The target was peptide deformylase from Alphaproteobacteria: MTPLPLIYGPDPIFSQIALPVTSFDTDLATLTQRMIATLYQEQAVGLGANMVGSLQRIIVIDLQDNGNRTPQIFINPKITGKSAETQCFEEGSVCFPGISAEITRAKSLTLTYQDIRGQILTLEADGYLATVIQHELDYLDGVIFLDHLSTIKRKMLLRKTQKFQKQQGRA

The starting binder was a nanobody, numbered here sequentially along its chain: QVQLVESGGGLVQPGGRLRLSCAASGFTFRYHKMQWYRQSPGTERELVAAISGGWGVTDYGDSVKGRFTISRDNAKTTVYLEMNSLKPEDTATYYCSARINGEDYWGRGTQVTVSS

Backbone model:
């Protein structure tokens, strides 16, 4: 399946709220498969639909543990519970290349979502998977990982990713 | 148990080259930032270089920019420091560090000595 082009930040799409998916049809199936192809092409572990220009509540995740590919599709995902305990991981985004930051998030969570056929499912997640889910859900709500940082550090990293992108010929 | 084992240190002449390695185990290597620090007698440890777990981000201390390169091999769970154009000021014990859940874990260090 042909990958989709990424949108590189800063961009207005990353401050917009994604809309629920209401039609579980062939177009949805095609979009999710193209998102999965994009995830692998960009060597990402998670991708929201807004990262490829679609304001729909769709996330694809594949941590690729041990080099294995087991992609997961989460449609209309919603966190229904979070632990009080937290954890800290280095986070980055293929849409904001050349930067990363340590972000504190809930250690575990309960997620409800729909599969490609619209069936409602529940997932318990912890560790790195929980961090990736929270990262990608934030994006669907117009929140990027840099928004968890101080204003000074966020501005510094935004300048750094813009410089990195110009050096890569993406200006 | 987190284990970090440095190797590749030694004695070199000014202008010389060395390659340090750090073999890591006891954690999921590819998720975590790896770092090189150094310490000379009578000084505090200072950051030499850092490399992200999955984002290709590197950072360098000002005194080593352009001369040192950090890299990692996730399949071998190993981080490297390629040191070029070495100066007597680079003489120090070099420590590998893993940043896990906001805390630093350290190897025992490897000595680098730059002198005639």

All structures and binding outcomes described here were predicted computationally, and none was measured experimentally.

The first mutant combined S52->G and G53->N in CDR2 with R99->Q in CDR3. Binder S52 had grazed target E90 and S100, the backbone of G53 had hydrogen-bonded to target E90, and R99 had formed a salt bridge with target E102. The mutant was predicted to bind more loosely than the starting design. It could not be placed reliably, so the loss of the charge pair was only one possible cause.

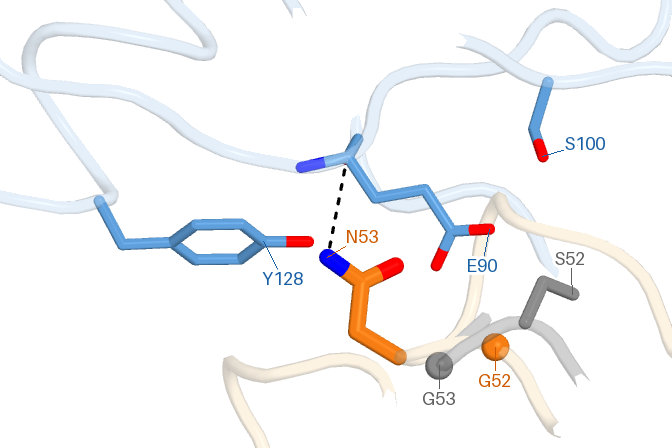
G53->N and S52->G near target E90, S100 and Y128, with old side chains in gray, new ones in orange and target residues in blue. These views use one predicted model apiece and draw its polar contacts as dashes; the text follows the consensus of the predictions, so the two can differ.

The starting design was next changed by G54->V, at a CDR2 glycine with no persistent contact. What followed was a large enhancement of predicted binding. The valine rested against target V45 and Y128, and binder Y31 and H32 gained contact with target F89. A small branched side chain probably covered hydrophobic surface that glycine had left bare. This mutant became the running best.

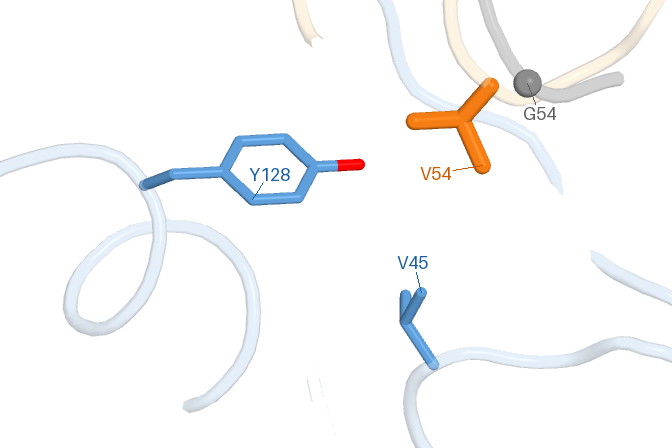
G54->V beside target V45 and Y128.

H32->N in CDR1 was then combined with S52->F and V57->T. Binder H32 had lain against target F89, S52 near E90 and S100, and V57 against G98 and I99. The set was predicted to be strongly affinity-reducing. N32 made no lasting contact, T57 kept only G98, and F52 pressed against E90 and S100, while binder G53 lost its hydrogen bond. The phenyl ring may have crowded the loop, although its effect was not isolated.

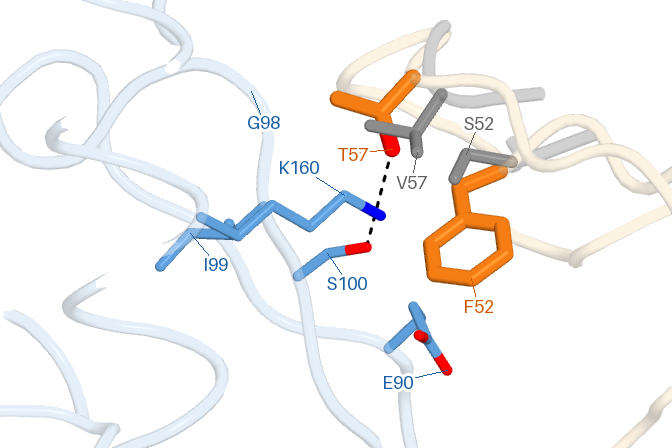
V57->T and S52->F with target E90, G98, I99 and S100.

Another mutant carried K33->R, N101->T and G102->L. Binder K33 had brushed target E90, N101 had hydrogen-bonded to the backbone of target C88, and G102 had skimmed C88 and E102. Following these mutations, predicted binding was greatly reduced. R33 formed a salt bridge with E90 and L102 met C88, but T101 lost hold of the target. The added contacts did not explain so large a decline.

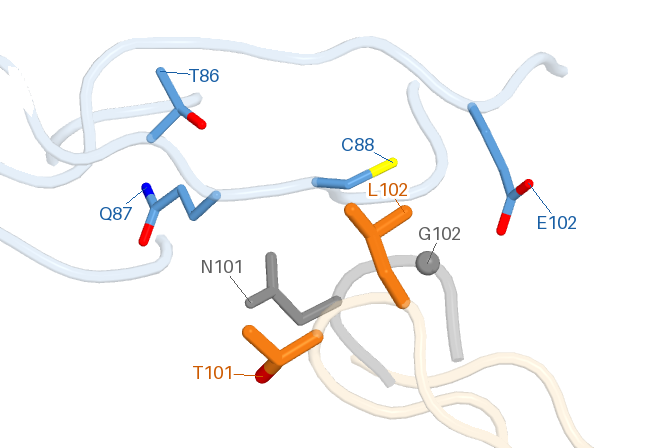
G102->L and N101->T near target T86, Q87, C88 and E102.

S52->I was tested alone, replacing the serine at the edge of target E90 and S100. The model suggested that it left affinity lower than before. The isoleucine leaned on E90, and binder G53 lost its hydrogen bond to that residue. A bulky hydrocarbon probably fitted poorly beside the glutamate and disturbed the neighbouring backbone.

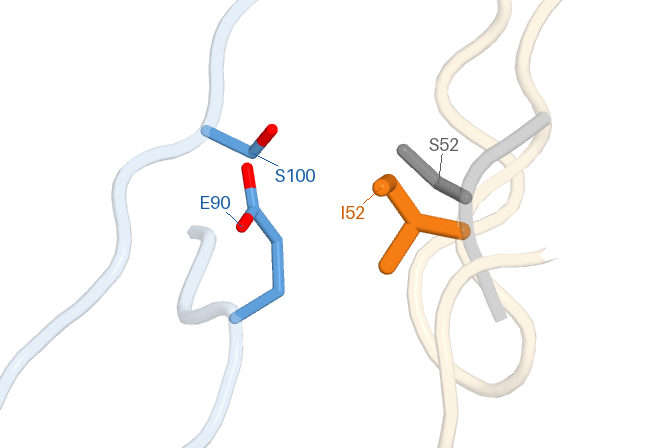
S52->I beside target E90 and S100.

Y31->K was introduced with N101->H and G102->L. Binder Y31 had hydrogen-bonded to target D65 and lain against F89 and Y128, while N101 and G102 had sat by target C88. Modelled with the target, the mutant appeared a much weaker binder, and no dependable arrangement emerged. Lysine could not have reproduced the tyrosine's aromatic packing, but the CDR3 mutations may also have contributed.

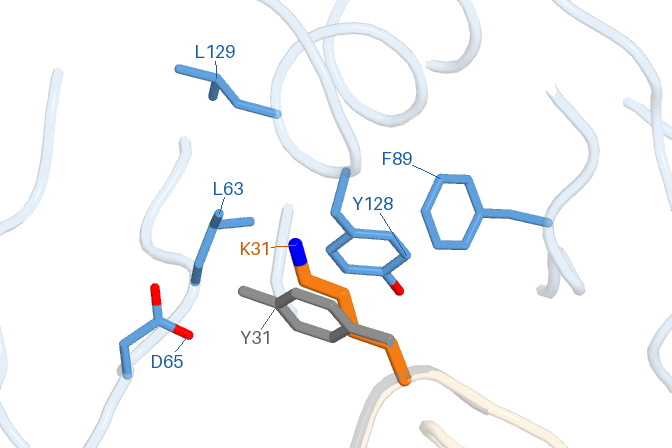
Y31->K, overlaid on the earlier design's pose, with target D65, F89 and Y128.

A CDR2 mutant combined S52->T, W55->Q and V57->I. Binder S52 had bordered target E90, W55 had covered the stretch from E90 to S93, and V57 had met G98 and I99. It was predicted to bind much like the running best. T52 contacted E90, I57 preserved the valine's contacts, and Q55 touched G92 and hydrogen-bonded to the S93 backbone. Binder K33 gained a salt bridge with E90, while G53 lost its hydrogen bond and R99 its packing against target E102. Gains and losses perhaps cancelled, and the mutations were not kept.

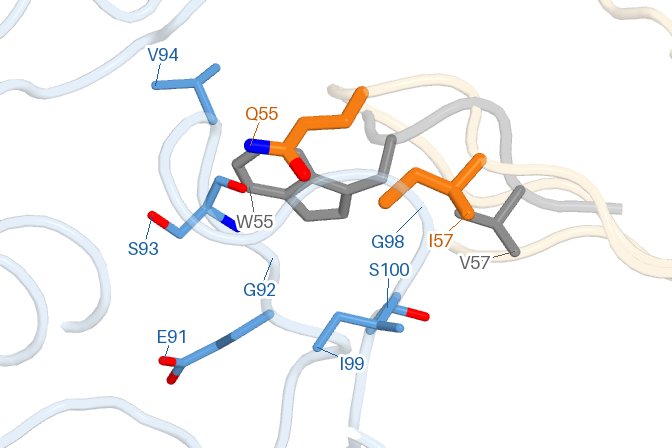
W55->Q and V57->I with target G92, S93, G98 and I99.

The binder was next changed by R30->V, S52->N and W55->S. R30 had hydrogen-bonded to the backbone of target L63, S52 had lain near E90, and W55 had spanned E90 to S93. The predicted consequence was severe impairment, with no trustworthy model of the complex. Shortening two long contacting side chains together may have removed too much of the interface.

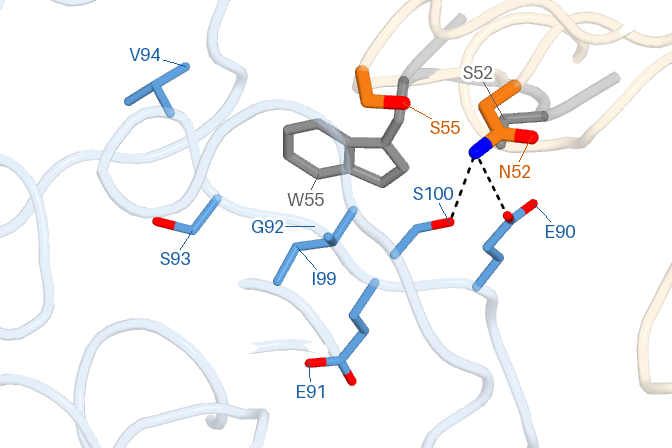
W55->S and S52->N near target E90, E91, G92 and S93.

Y31->H, N101->P and G102->V altered the binder tyrosine that met target D65, F89 and Y128, and the CDR3 pair beside target C88. The combination was computed to be strongly affinity-reducing, and its placement was uncertain. Histidine may have been too short to replace tyrosine, or proline and valine may have constrained CDR3 unfavourably.

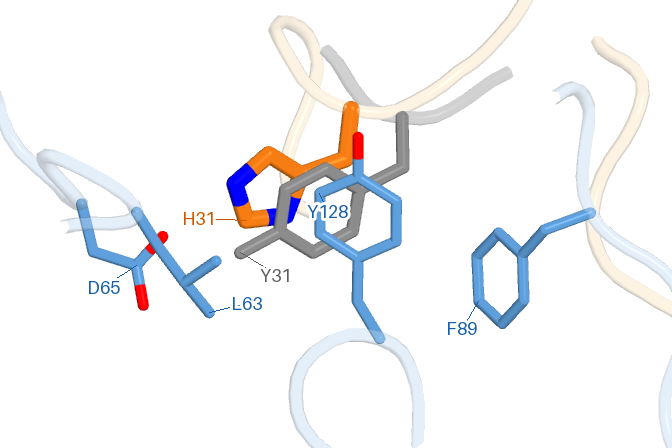
Y31->H with target L63, D65, F89 and Y128.

H32->N, V57->W and G102->R came next. Binder H32 had touched target F89, V57 had met G98 and I99, and G102 had only grazed C88 and E102. Following these mutations, predicted binding was enhanced. W57 spread across target V94, P97, G98, I99 and F164, a largely nonpolar surface suited to an indole ring. R102 lay along C88 and E102, with hydrogen bonds to T104 and, involving the backbone on both sides, to E102. N32 merely brushed E90. Binder K33 gained a backbone hydrogen bond to E90 and D59 a salt bridge with target K160, while N101 lost its bond to C88. The larger side chains were the likely contributors, though neither was isolated. All three mutations entered the running best.

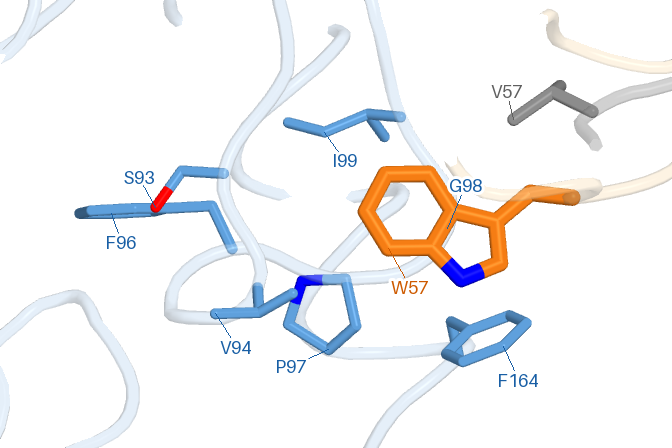
V57->W with target V94, P97, G98, I99 and F164.

The next mutant carried G53->Y, W57->I and R102->Q. Binder G53 had bonded to target E90, W57 had reached from V94 to F164, and R102 had bonded to E102 and T104. The model suggested far lower affinity than before. The binder shifted, with Y53 taking over from V54 against target Y128. I57 retained only G98 and I99, and Q102 only C88. Added bulk at position 53 and reduced reach at the other two plausibly acted together.

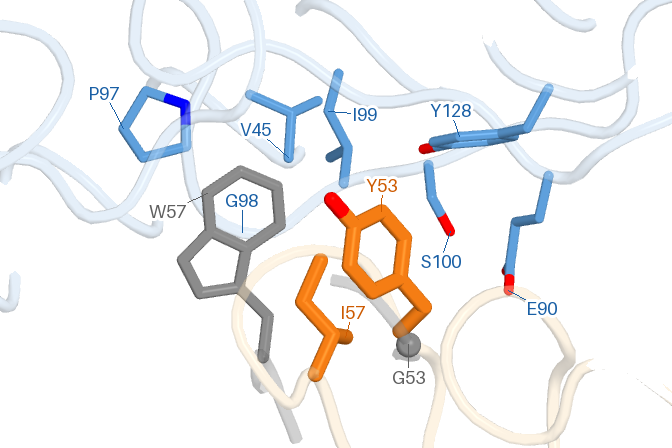
W57->I and G53->Y with target E90, G98, I99 and Y128.

R30->L, Y31->R, G53->S and N101->D were then made together. Binder R30, Y31 and G53 had hydrogen-bonded to target L63, D65 and E90, respectively, and N101 had lain loosely by C88 and E102. In the model this mutant seemed a far weaker binder and had no well-defined position. Disrupted CDR1 contacts, or a new carboxylate near target E102, could have been responsible.

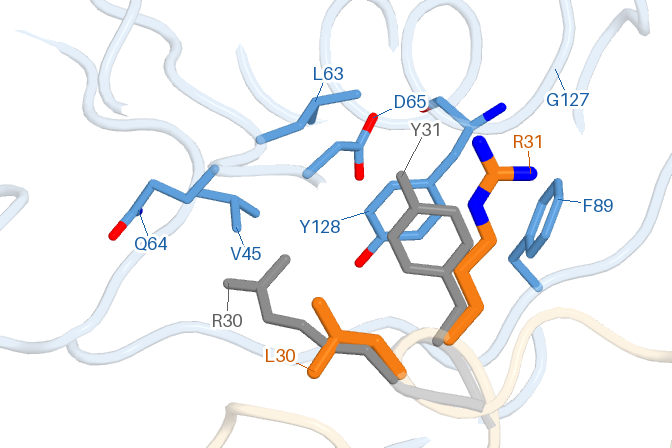
Y31->R and R30->L, overlaid on the earlier design's pose, near target L63, D65, F89 and Y128.

S52->T alone replaced the serine that skirted target E90 and S100. The mutant was predicted to bind about as tightly as the running best. Threonine made the same marginal contacts, suggesting that a small hydroxyl-bearing residue fitted where isoleucine had not. The running best was unchanged.

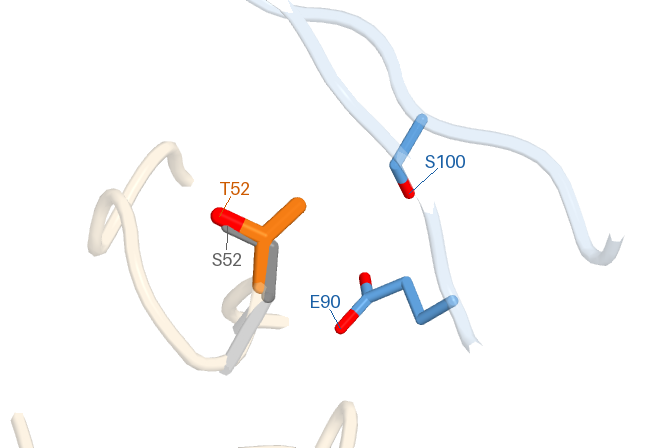
S52->T beside target E90 and S100.

The binder was then changed by R30->K, S52->P, W57->V and D59->G. R30 had bonded to target L63, S52 had bordered E90, W57 had covered the patch around P97, and D59 had paired with K160. What followed was impairment of predicted binding. K30 bonded to the L63 and Q64 backbones and formed a salt bridge with D65, but the other three new residues made no stable contact. Binder K33, G53 and R102 lost backbone hydrogen bonds. These losses apparently outweighed the gains, which included renewed bonding of binder N101 to C88.

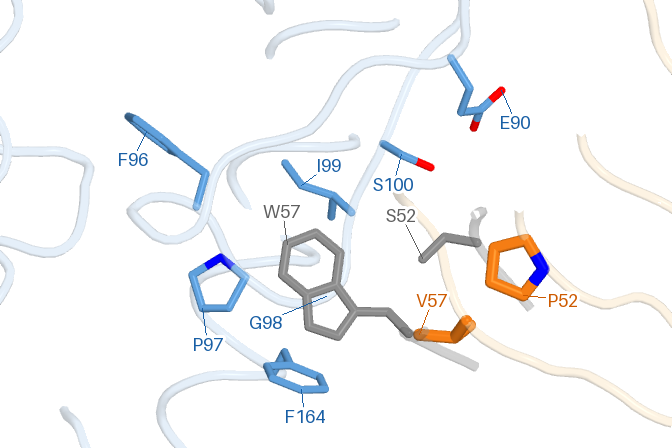
W57->V and S52->P with target E90, P97, I99 and F164.

Y31->R, S52->N and V54->L replaced binder residues that had contacted, in turn, target D65, F89 and Y128; E90 and S100; and V45 and Y128. The set was predicted to be strongly affinity-reducing. R31 kept the aromatic contacts and formed a salt bridge with D65. However, L54 left the valine's site to join N52 against E90, and binder K33, G53 and W55 lost their interactions with that glutamate. This pointed to a poorer CDR2 fit, without singling out one mutation.

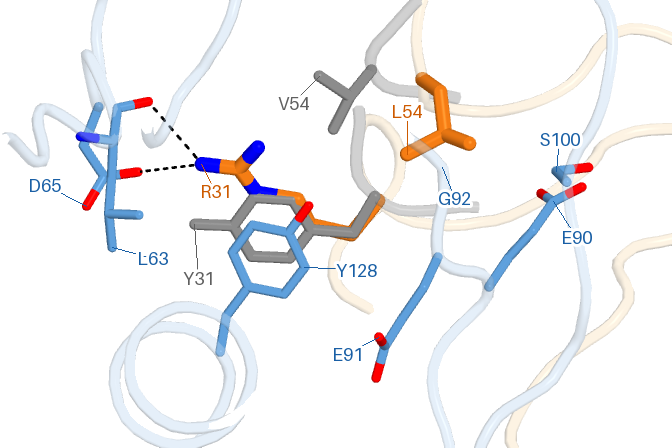
Y31->R and V54->L with target D65, E90 and Y128.

G53->N, W55->K and W57->N removed the binder glycine bonded to target E90 and the tryptophans lying over E90 to G92 and around P97. Following these mutations, predicted binding was sharply reduced. The binder moved, and N53, K55 and N57 hydrogen-bonded to the backbones of target E90, E42 and I99, respectively. Binder V54 left Y128, and D59 left K160. The new polar contacts were apparently poor compensation for broad aromatic packing.

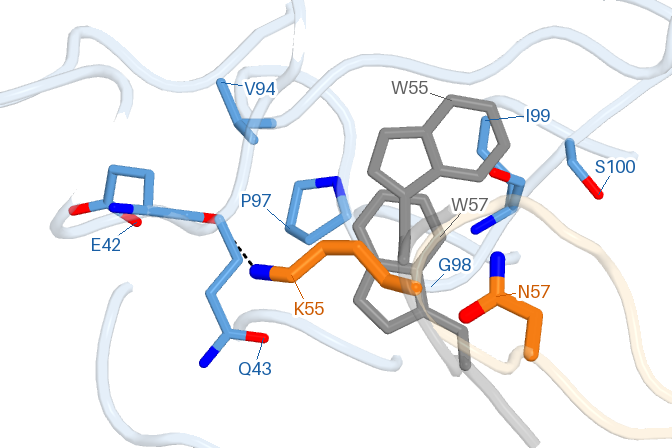
W57->N and W55->K with target E42, P97, G98 and I99.

A further mutant combined S52->T, G56->N, T58->P and N101->R. Binder S52 had lightly touched target E90 and S100, and N101 had brushed C88 and E102, while G56 and T58 had no lasting partners. The model suggested higher affinity than before. T52 and R101 remained peripheral, N56 stayed unengaged, and P58 just reached target F164. Binder framework residue K65 came close to target K163, a potentially repulsive pairing. The contacts did not explain the gain, though proline may have stiffened CDR2. All four mutations were kept.

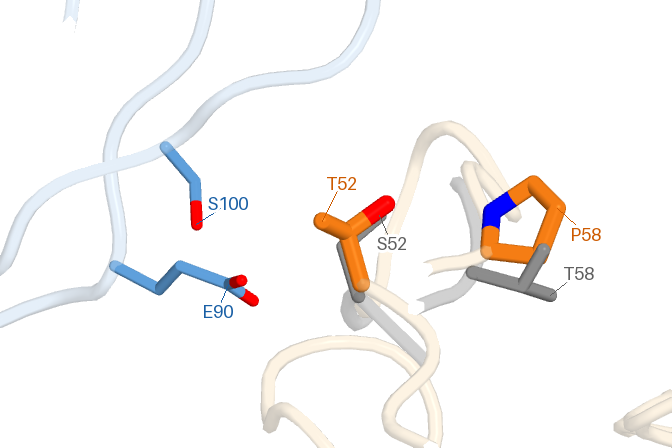
S52->T and T58->P, with target E90 and S100.

This mutant was the best design overall and was predicted, with a confidently modelled interface, to bind far better than the start. It carried H32->N, S52->T, G54->V, G56->N, V57->W, T58->P, N101->R and G102->R.

Its sequence was: QVQLVESGGGLVQPGGRLRLSCAASGFTFRYNKMQWYRQSPGTERELVAAITGVWNWPDYGDSVKGRFTISRDNAKTTVYLEMNSLKPEDTATYYCSARIRREDYWGRGTQVTVSS

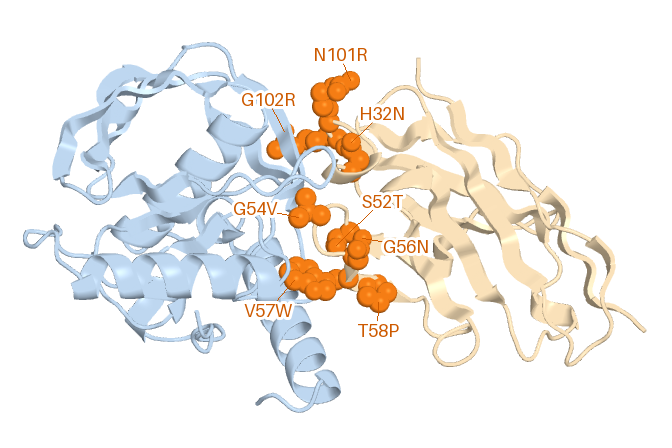
The final complex, with the target in pale blue, the binder in pale orange and side chains differing from the start as orange spheres.

For this target, the predictions favoured hydrophobic CDR2 contacts flanked by polar ones. The clearest preference was for a compact nonpolar residue, valine, at binder position 54 against target V45 and Y128. Evidence from combined mutations supported a large aromatic at 57 for the patch around target P97 and F164, and a long hydrogen-bonding arginine at 102 for target E102 and T104. Binder W55 covered target E90 to G92, although glutamine was tolerated in one combination. Around this core, binder R30 and Y31 engaged target L63, D65 and Y128, the backbones of K33 and G53 bonded to target E90, and D59 and R99 paired with target K160 and E102. The predictions argued against residues bulkier than threonine at 52 and, less conclusively because other mutations accompanied them, against replacing Y31 or G53, shrinking W57, or exchanging both tryptophans for polar residues.